A phenylalanine on a strand of the target, with helices and a loop nearby, is the only aromatic residue in this binding site. The target is a bacterial protein containing a trigger factor ribosome-binding domain, and the binder is a 117-residue nanobody. All structures and binding outcomes here were computed, and none was measured.

Target sequence: MIDIEFKLNGRKVRPNDIANELERAMLKQVQDNIAEKLRGIRDPETGEAPKVTVKGRGLNDLSFEVSGSEALVAEVKRRLS

Starting nanobody: QVQLQESGGGLVQPGGSLRLSCAASGSISDSHNVGWYRQAPGKQREPVAISLGAAIDPYAEPVKGRFTISRDNAQNKVYLQMNSLKPEDTAVYYCWLRNKKTGRSSWGQGTQVTVSS

Backbone model:
């Protein structure tokens, strides 16, 4: 199972913690889309699923960070490109 | 600063379709988030569809399955295909673009979409 974490304005949050209903539903879509695009990927060095951090100030200010081996990071960037 | 100009709005009957276009005065690349927002009379401007790149395109729930955002980076354009239009979709639609590297955002002037019998 891939680990997707949100950091909005520097704070760790979950989509369900977002009060605005439209923003919450749209962030859940981002989460689901990332999970689908990275389904099945494993770190060739550790065997672990990717950990992705989605960060920014809000829905229209998001970027993605990936942790893992260089090989894992490269594959994730390719799939998210 | 990138300037944005929307077109393609108009009056359409319920169930109809429209395609909005947004022309950017500068280059659009994968370093940009792009989107469409709308503002109905008496309401606040709200997101409709946003493209974060990599085909990660969240939609507002009322339009999901009916609207499709797309972009053509080669022609510096963003599109919104609107199908199965409802009177509730009546609003001024705004194109929006943000450069992820600089943090700068641009808004278009808006195009009116009216869905009425």
């Amino acid at each position: 199972m891939i680990d997707i974490e949100f950091k909005l304005n520097g704070r760790k949050v979950r989509p369900n913690d977002i009060a605005n209903e439209l923003e919450r539903a749209m962030l859940k879509q981002v989460q689901d889309n990332i999970a689908e695009k990275l389904r099945g990927i494993r770190d060739p060095e550790t065997g672990e699923a990717p950990k992705v951090t989605v960060k920014g100030r809000g829905l229209n200010d998001l970027s993605f960070e990936v942790s893992g081996s260089e090989a894992l990071v490269a594959e994730v960037k390719r799939r998210l490109s | 600063q990138v300037q944005l100009q929307e077109s393609g709005g108009g009056l359409v009957q319920p169930g109809g379709s429209l395609r909005l276009s947004c022309a950017a005065s500068g280059s659009i690349s994968d370093s940009h988030n792009v989107g469409w927002y709308r503002q109905a009379p008496g309401k606040q401007r709200e997101p409709v569809a946003i493209s974060l790149g990599a085909a990660i395109d969240p939609y507002a729930e009322p339009v999901k399955g009916r609207f499709t955002i797309s972009r053509d980076n080669a022609q510096n354009k963003v599109y919104l295909q609107m199908n199965s239009l409802k009177p509730e979709d009546t609003a001024v639609y705004y194109c929006w673009l943000r450069n992820k590297k600089t943090g700068r955002s641009s808004w278009g002037q808006g195009t009116q979409v009216t869905v009425s019998s």

Numbering runs sequentially along each chain, with no antibody scheme, and mutations are always in the binder. At the start, CDR2 lay against the target's helical residues and F64, the framework touched target L22, and CDR3 reached the loop at target N60 and D61.

Trial 1, G53->T, was predicted to enhance affinity. This CDR2 glycine had made no steady contact, whereas threonine packed against target F64 and hydrogen-bonded to the backbone of target L80. Its methyl and hydroxyl groups probably suited a spot offering both a ring and a polar backbone. The mutation was carried forward.

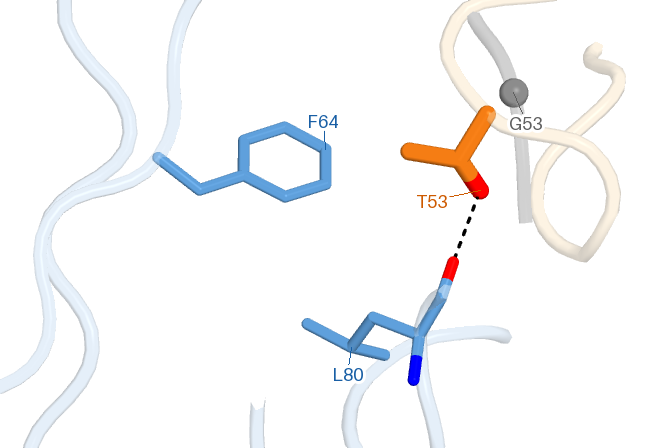
G53->T beside target F64 and L80, with the old side chain gray, the new one orange and target residues blue. The close-ups each come from a single predicted structure, whose polar contacts are dashed; a bond that most other predictions lack is treated as absent in the text.

In trial 2, predicted binding strength for N33->Y + Y59->L was far lower than for the running best. In CDR1, the tyrosine gained packing and a backbone hydrogen bond at target L62. In CDR2, position 59 kept its backbone bond to target Q29, but T53 lost contact with target F64. Neither mutation can be blamed alone.

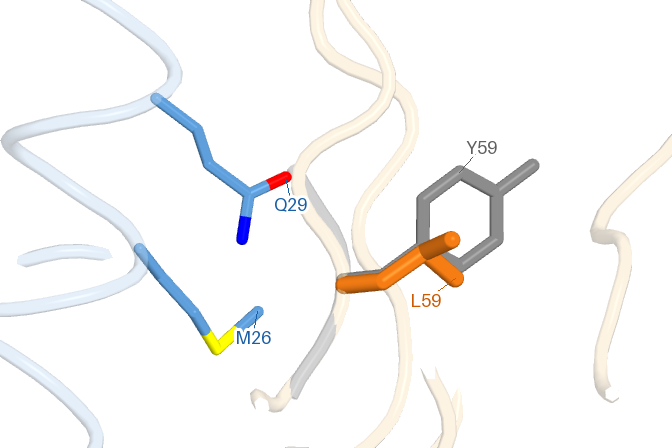
Y59->L with target M26 and Q29.

Trial 3, L52->G, came out far worse than the running best in the prediction. This CDR2 leucine had rested on target L62 and F64, and the variant could not be placed with confidence. Glycine presumably left that hydrophobic patch uncovered and loosened the loop.

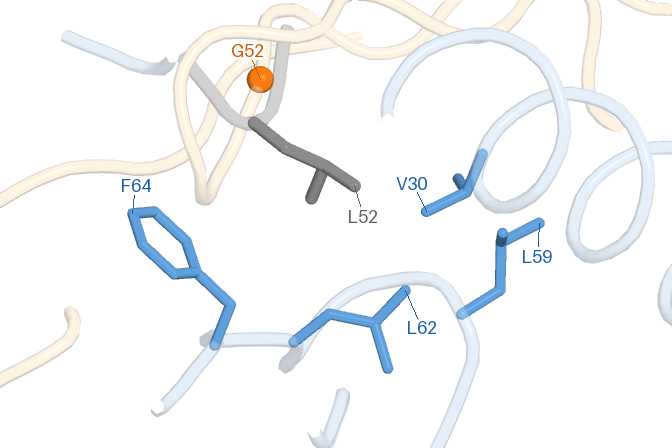
L52->G with target V30, L59, L62 and F64.

In trial 4, modelled binding after Y59->W was much weaker, with no reliable pose. The tyrosine had bonded to target Q29 through its backbone, which tryptophan could also do, so the contacts don't explain the loss. The larger ring may have been hard to accommodate.

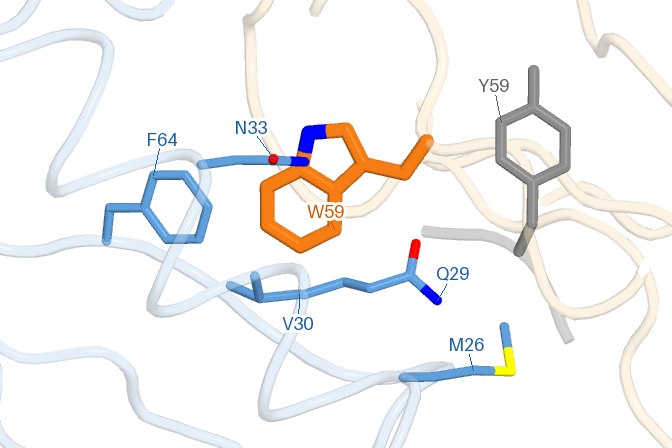
Y59->W laid onto the earlier design's pose, with target M26, Q29, V30, N33 and F64.

Trial 5, P58->H, was predicted to reduce affinity sharply. The CDR2 proline had sat against M26, Q29 and V30 on the target helix, and the histidine variant found no convincing arrangement. A compact, nonpolar ring that also stiffens the backbone probably fitted there better than a larger, polar one.

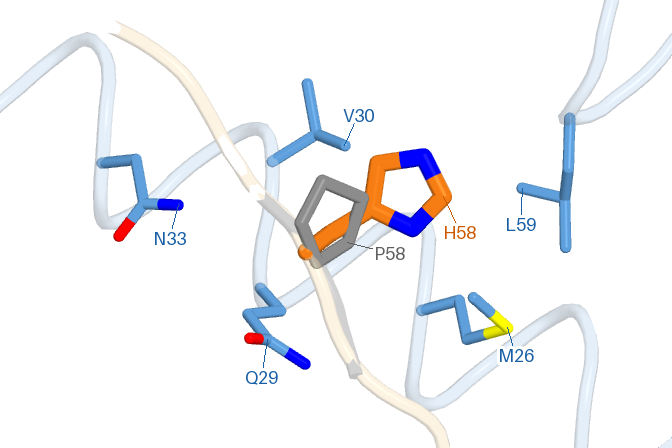
P58->H with target M26, Q29, V30, N33 and L59.

In trial 6, computed binding strength for I50->K fell far below that of the running best. This CDR2 isoleucine had touched target M26 and L59, and with lysine the pose became uncertain. Burying a charge between two greasy side chains was the likely cost.

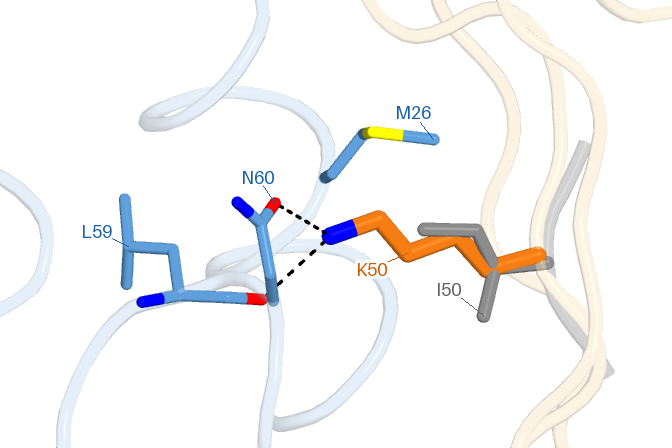
I50->K with target M26, L59 and N60.

Trial 7, R98->Y, was predicted to bind better than the running best and was kept. The CDR3 arginine had formed a salt bridge with target D61 and a hydrogen bond to the backbone of target N60. Tyrosine only packed on D61, but binder N33 gained bonds to the backbone of target N60 and L62, and binder I56 reached target L80. Better seating of these other residues may have outweighed the lost salt bridge.

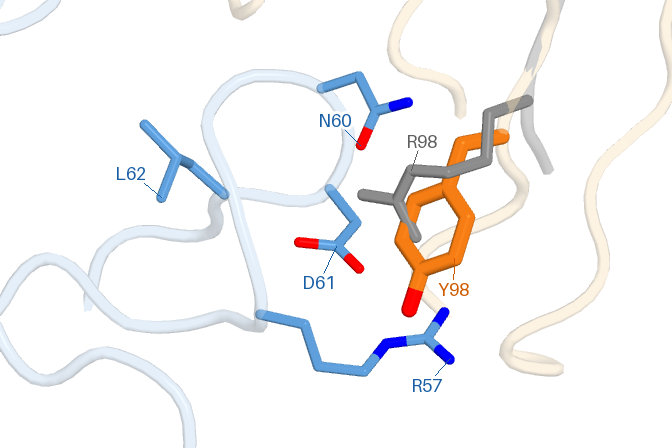
R98->Y with target R57, N60, D61 and L62.

In trial 8, expected binding after N33->D + I56->G was far weaker. Aspartate lost both hydrogen bonds to the target loop, plausibly because it lacks asparagine's amide donor. In CDR2, glycine gave up isoleucine's packing on target V30, N33, I34, F64 and L80, and binder L52 came away from target L62 and F64. Either mutation could have done the damage.

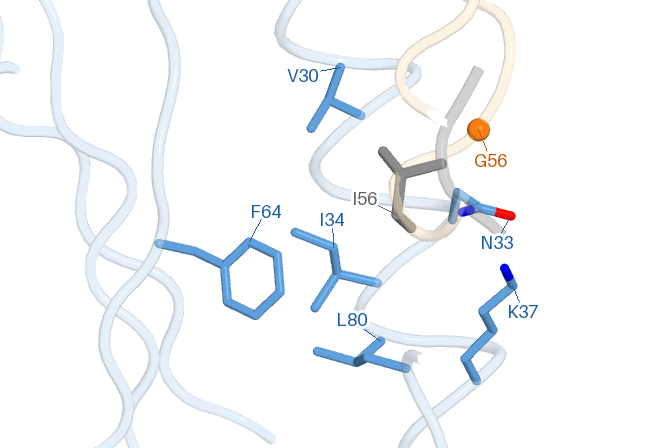
I56->G with target V30, N33, I34, K37, F64 and L80.

Trial 9, A54->G, was predicted to be affinity-neutral and was not kept. Both residues only grazed target L80 and S81, so the methyl group at this CDR2 position apparently contributed little.

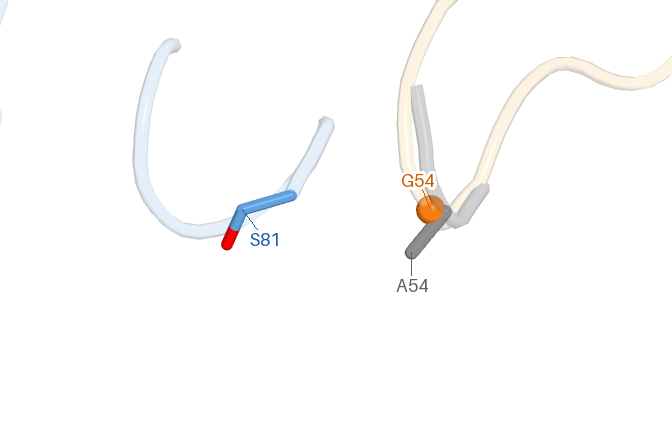
A54->G with target S81.

In trial 10, modelled binding strength for P58->W was much lower than for the running best. Tryptophan touched target L22, M26 and Q29 but lost V30. Binder P47 and I50 both left target M26, and I50 also left target L59. The bulky ring seemed to gain its contacts by displacing its neighbours.

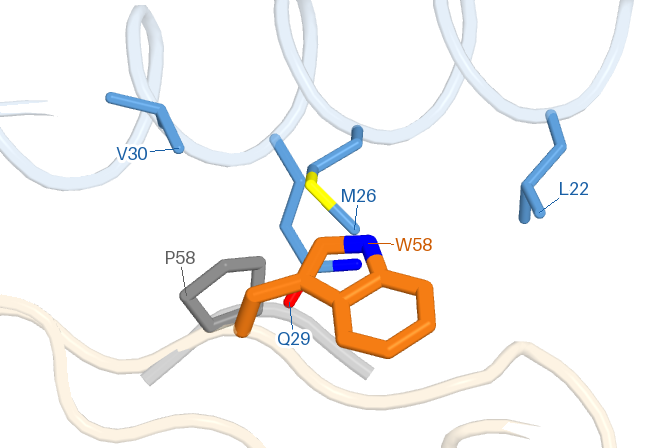
P58->W with target L22, M26, Q29 and V30.

Trial 11, L52->I + Y98->S, was about equivalent to the running best in the prediction and was set aside. Isoleucine kept leucine's contacts with target V30, L62 and F64, while serine only brushed target N60 and D61. Unless the two effects cancelled, position 52 accepted a similar hydrophobe and position 98 did not need a ring.

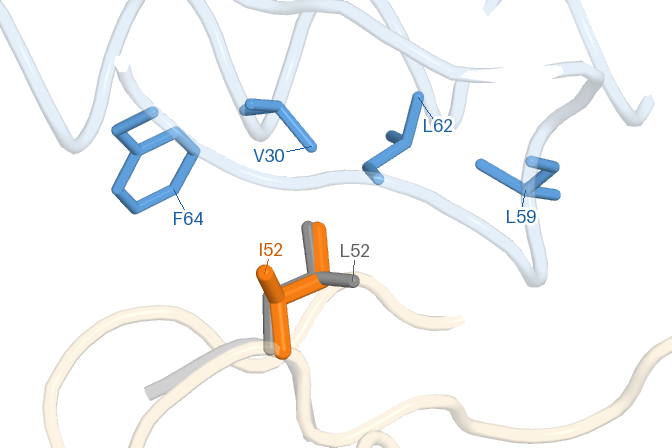
L52->I with target V30, L59, L62 and F64.

In trial 12, predicted binding after A55->G + Y98->R was weaker. The CDR2 alanine had packed on target K37 and L80, and glycine made little contact. Arginine restored the salt bridge to target D61, but binder N33 lost both backbone bonds. That mirrored trial 7 and suggested arginine interfered with them, although the glycine may have shared the blame.

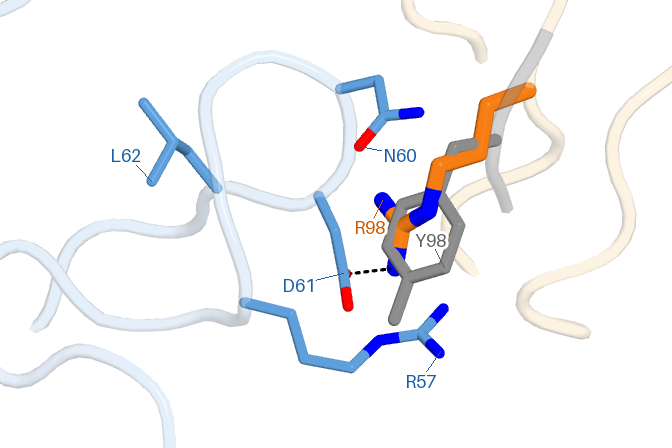
Y98->R with target R57, N60, D61 and L62.

Trial 13, L52->I + I56->L, was computed to be roughly affinity-neutral and was not adopted. Position 52 retained only target L62, while position 56 held target N33, I34 and F64 but lost V30 and L80. Despite the thinner packing, hydrophobes of the same size seemed adequate.

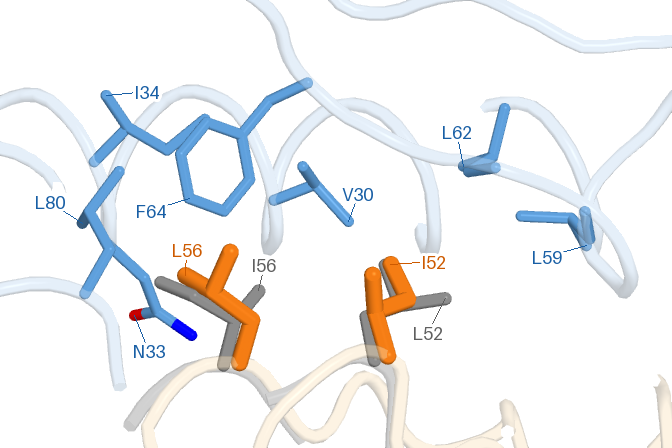
I56->L and L52->I with target V30, N33, I34, L59, L62, F64 and L80.

In trial 14, predicted binding strength for D57->T was higher than for the running best, and it was carried forward. This CDR2 aspartate had hardly touched target Q29, and threonine only skimmed target Q29 and N33, so the contacts don't explain the gain. Removing a charge or changing the loop's preferred shape may have helped.

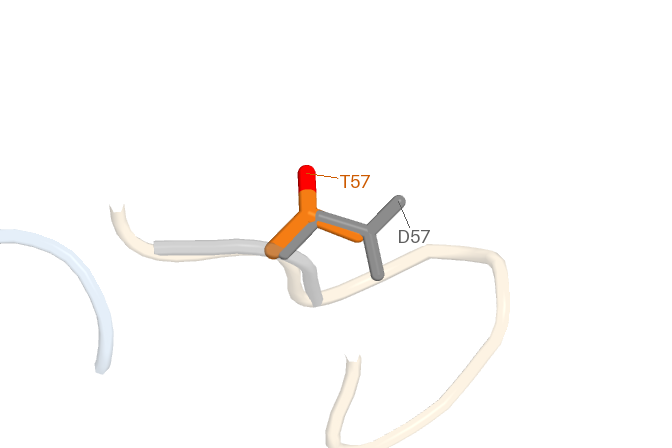
D57->T, with no target residue close enough to be drawn.

Trial 15, P58->N, was modelled as far worse than the running best. Asparagine hydrogen-bonded to target N33 and the backbone of target V30, but gave up proline's packing on target M26 and Q29. Binder I56 also lost target V30. With histidine and tryptophan having fared badly too, proline's shape and rigidity seemed to matter more than added hydrogen bonds.

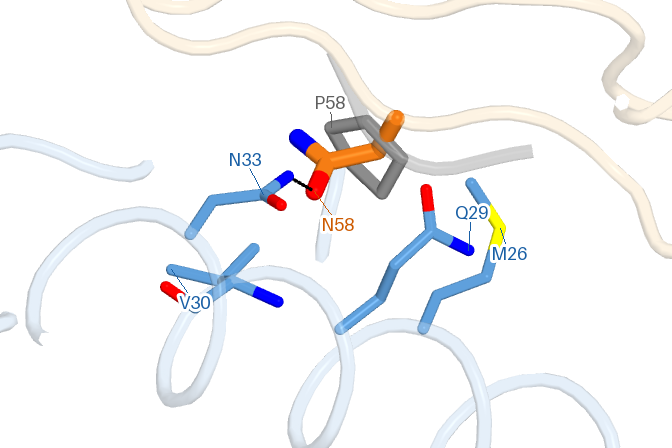
P58->N with target M26, Q29, V30 and N33.

In trial 16, expected binding after K100->S was about the same, and lysine stayed. It had packed on target S63 from CDR3, whereas serine made only glancing contact. Binder N33 lost its bond to target N60 while binder A55 gained a backbone bond to target L80, possibly an even trade.

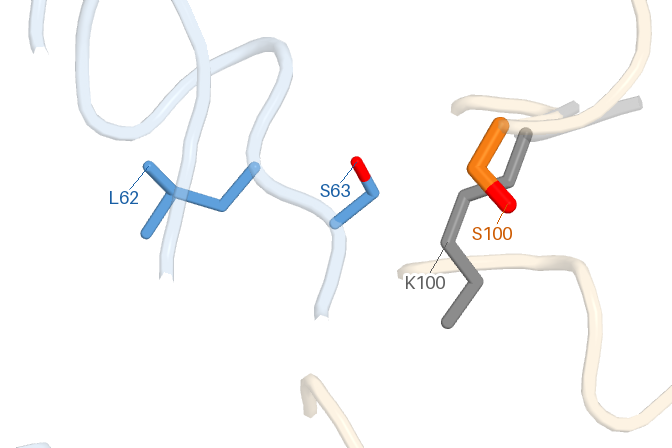
K100->S with target L62 and S63.

Trial 17, Y59->M, was predicted to be affinity-neutral and was not kept. The backbone bond to target Q29 survived, so an aromatic ring appeared unnecessary. Leucine had kept that bond too in trial 2, but its own effect there remained unknown.

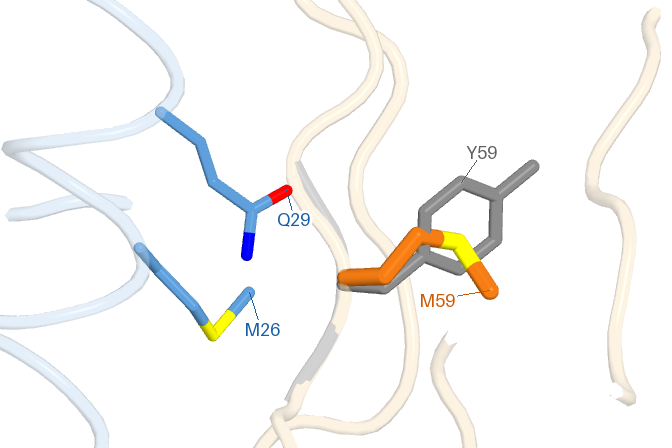
Y59->M with target M26 and Q29.

In trial 18, computed binding strength for W96->T + S105->G, both in CDR3, was higher than for the running best, and the pair was kept. Threonine largely gave up tryptophan's packing on target N60, and position 105 had no steady contact before or after. Binder P47 gained target L59 while I50 lost target M26. These shifts don't clearly explain the improvement, and neither mutation was tested alone.

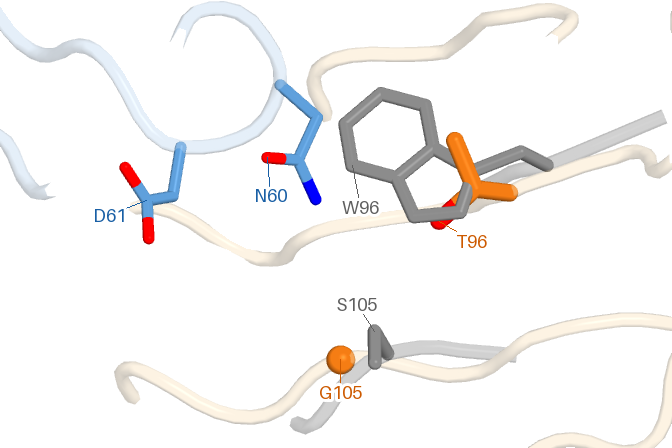
W96->T and S105->G with target N60 and D61.

The best design overall carried G53->T + D57->T + W96->T + R98->Y + S105->G. It was predicted to bind far better than the start, with a confidently modelled interface.

Final nanobody: QVQLQESGGGLVQPGGSLRLSCAASGSISDSHNVGWYRQAPGKQREPVAISLTAAITPYAEPVKGRFTISRDNAQNKVYLQMNSLKPEDTAVYYCTLYNKKTGRGSWGQGTQVTVSS

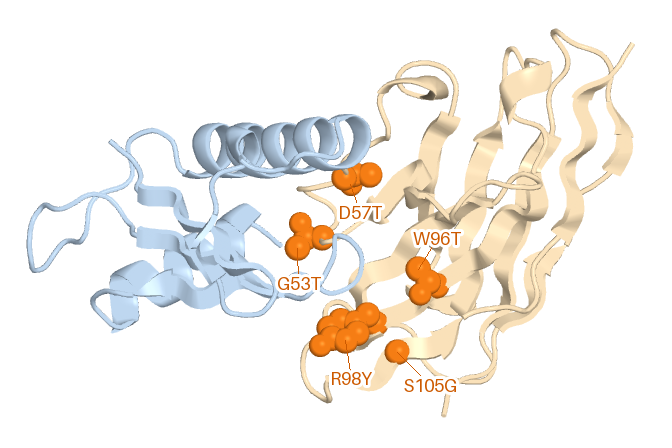
The whole final complex, with the target pale blue, the binder pale orange and side chains that differ from the start as orange spheres.

For this target, the predictions favor a closely fitted, mostly hydrophobic CDR2. That means proline at binder position 58 against target M26, Q29 and V30, isoleucine at 50 against target L59, and leucine or isoleucine at 52 and 56 around target F64. Threonine at 53 adds packing on F64 and a bond to the backbone of target L80, and threonine is preferred to aspartate at 57.

Along the target loop, they favor asparagine at binder position 33 bonding to the backbone of N60 and L62, with an uncharged residue such as tyrosine at 98 over a salt bridge to D61. Threonine at 96 and glycine at 105 are supported only as a pair, while positions 54 and 100 tolerate smaller residues. The predictions argue against replacing P58, a charge at 50, glycine at 52 and tryptophan at 59, and less certainly against glycine at 55 or 56.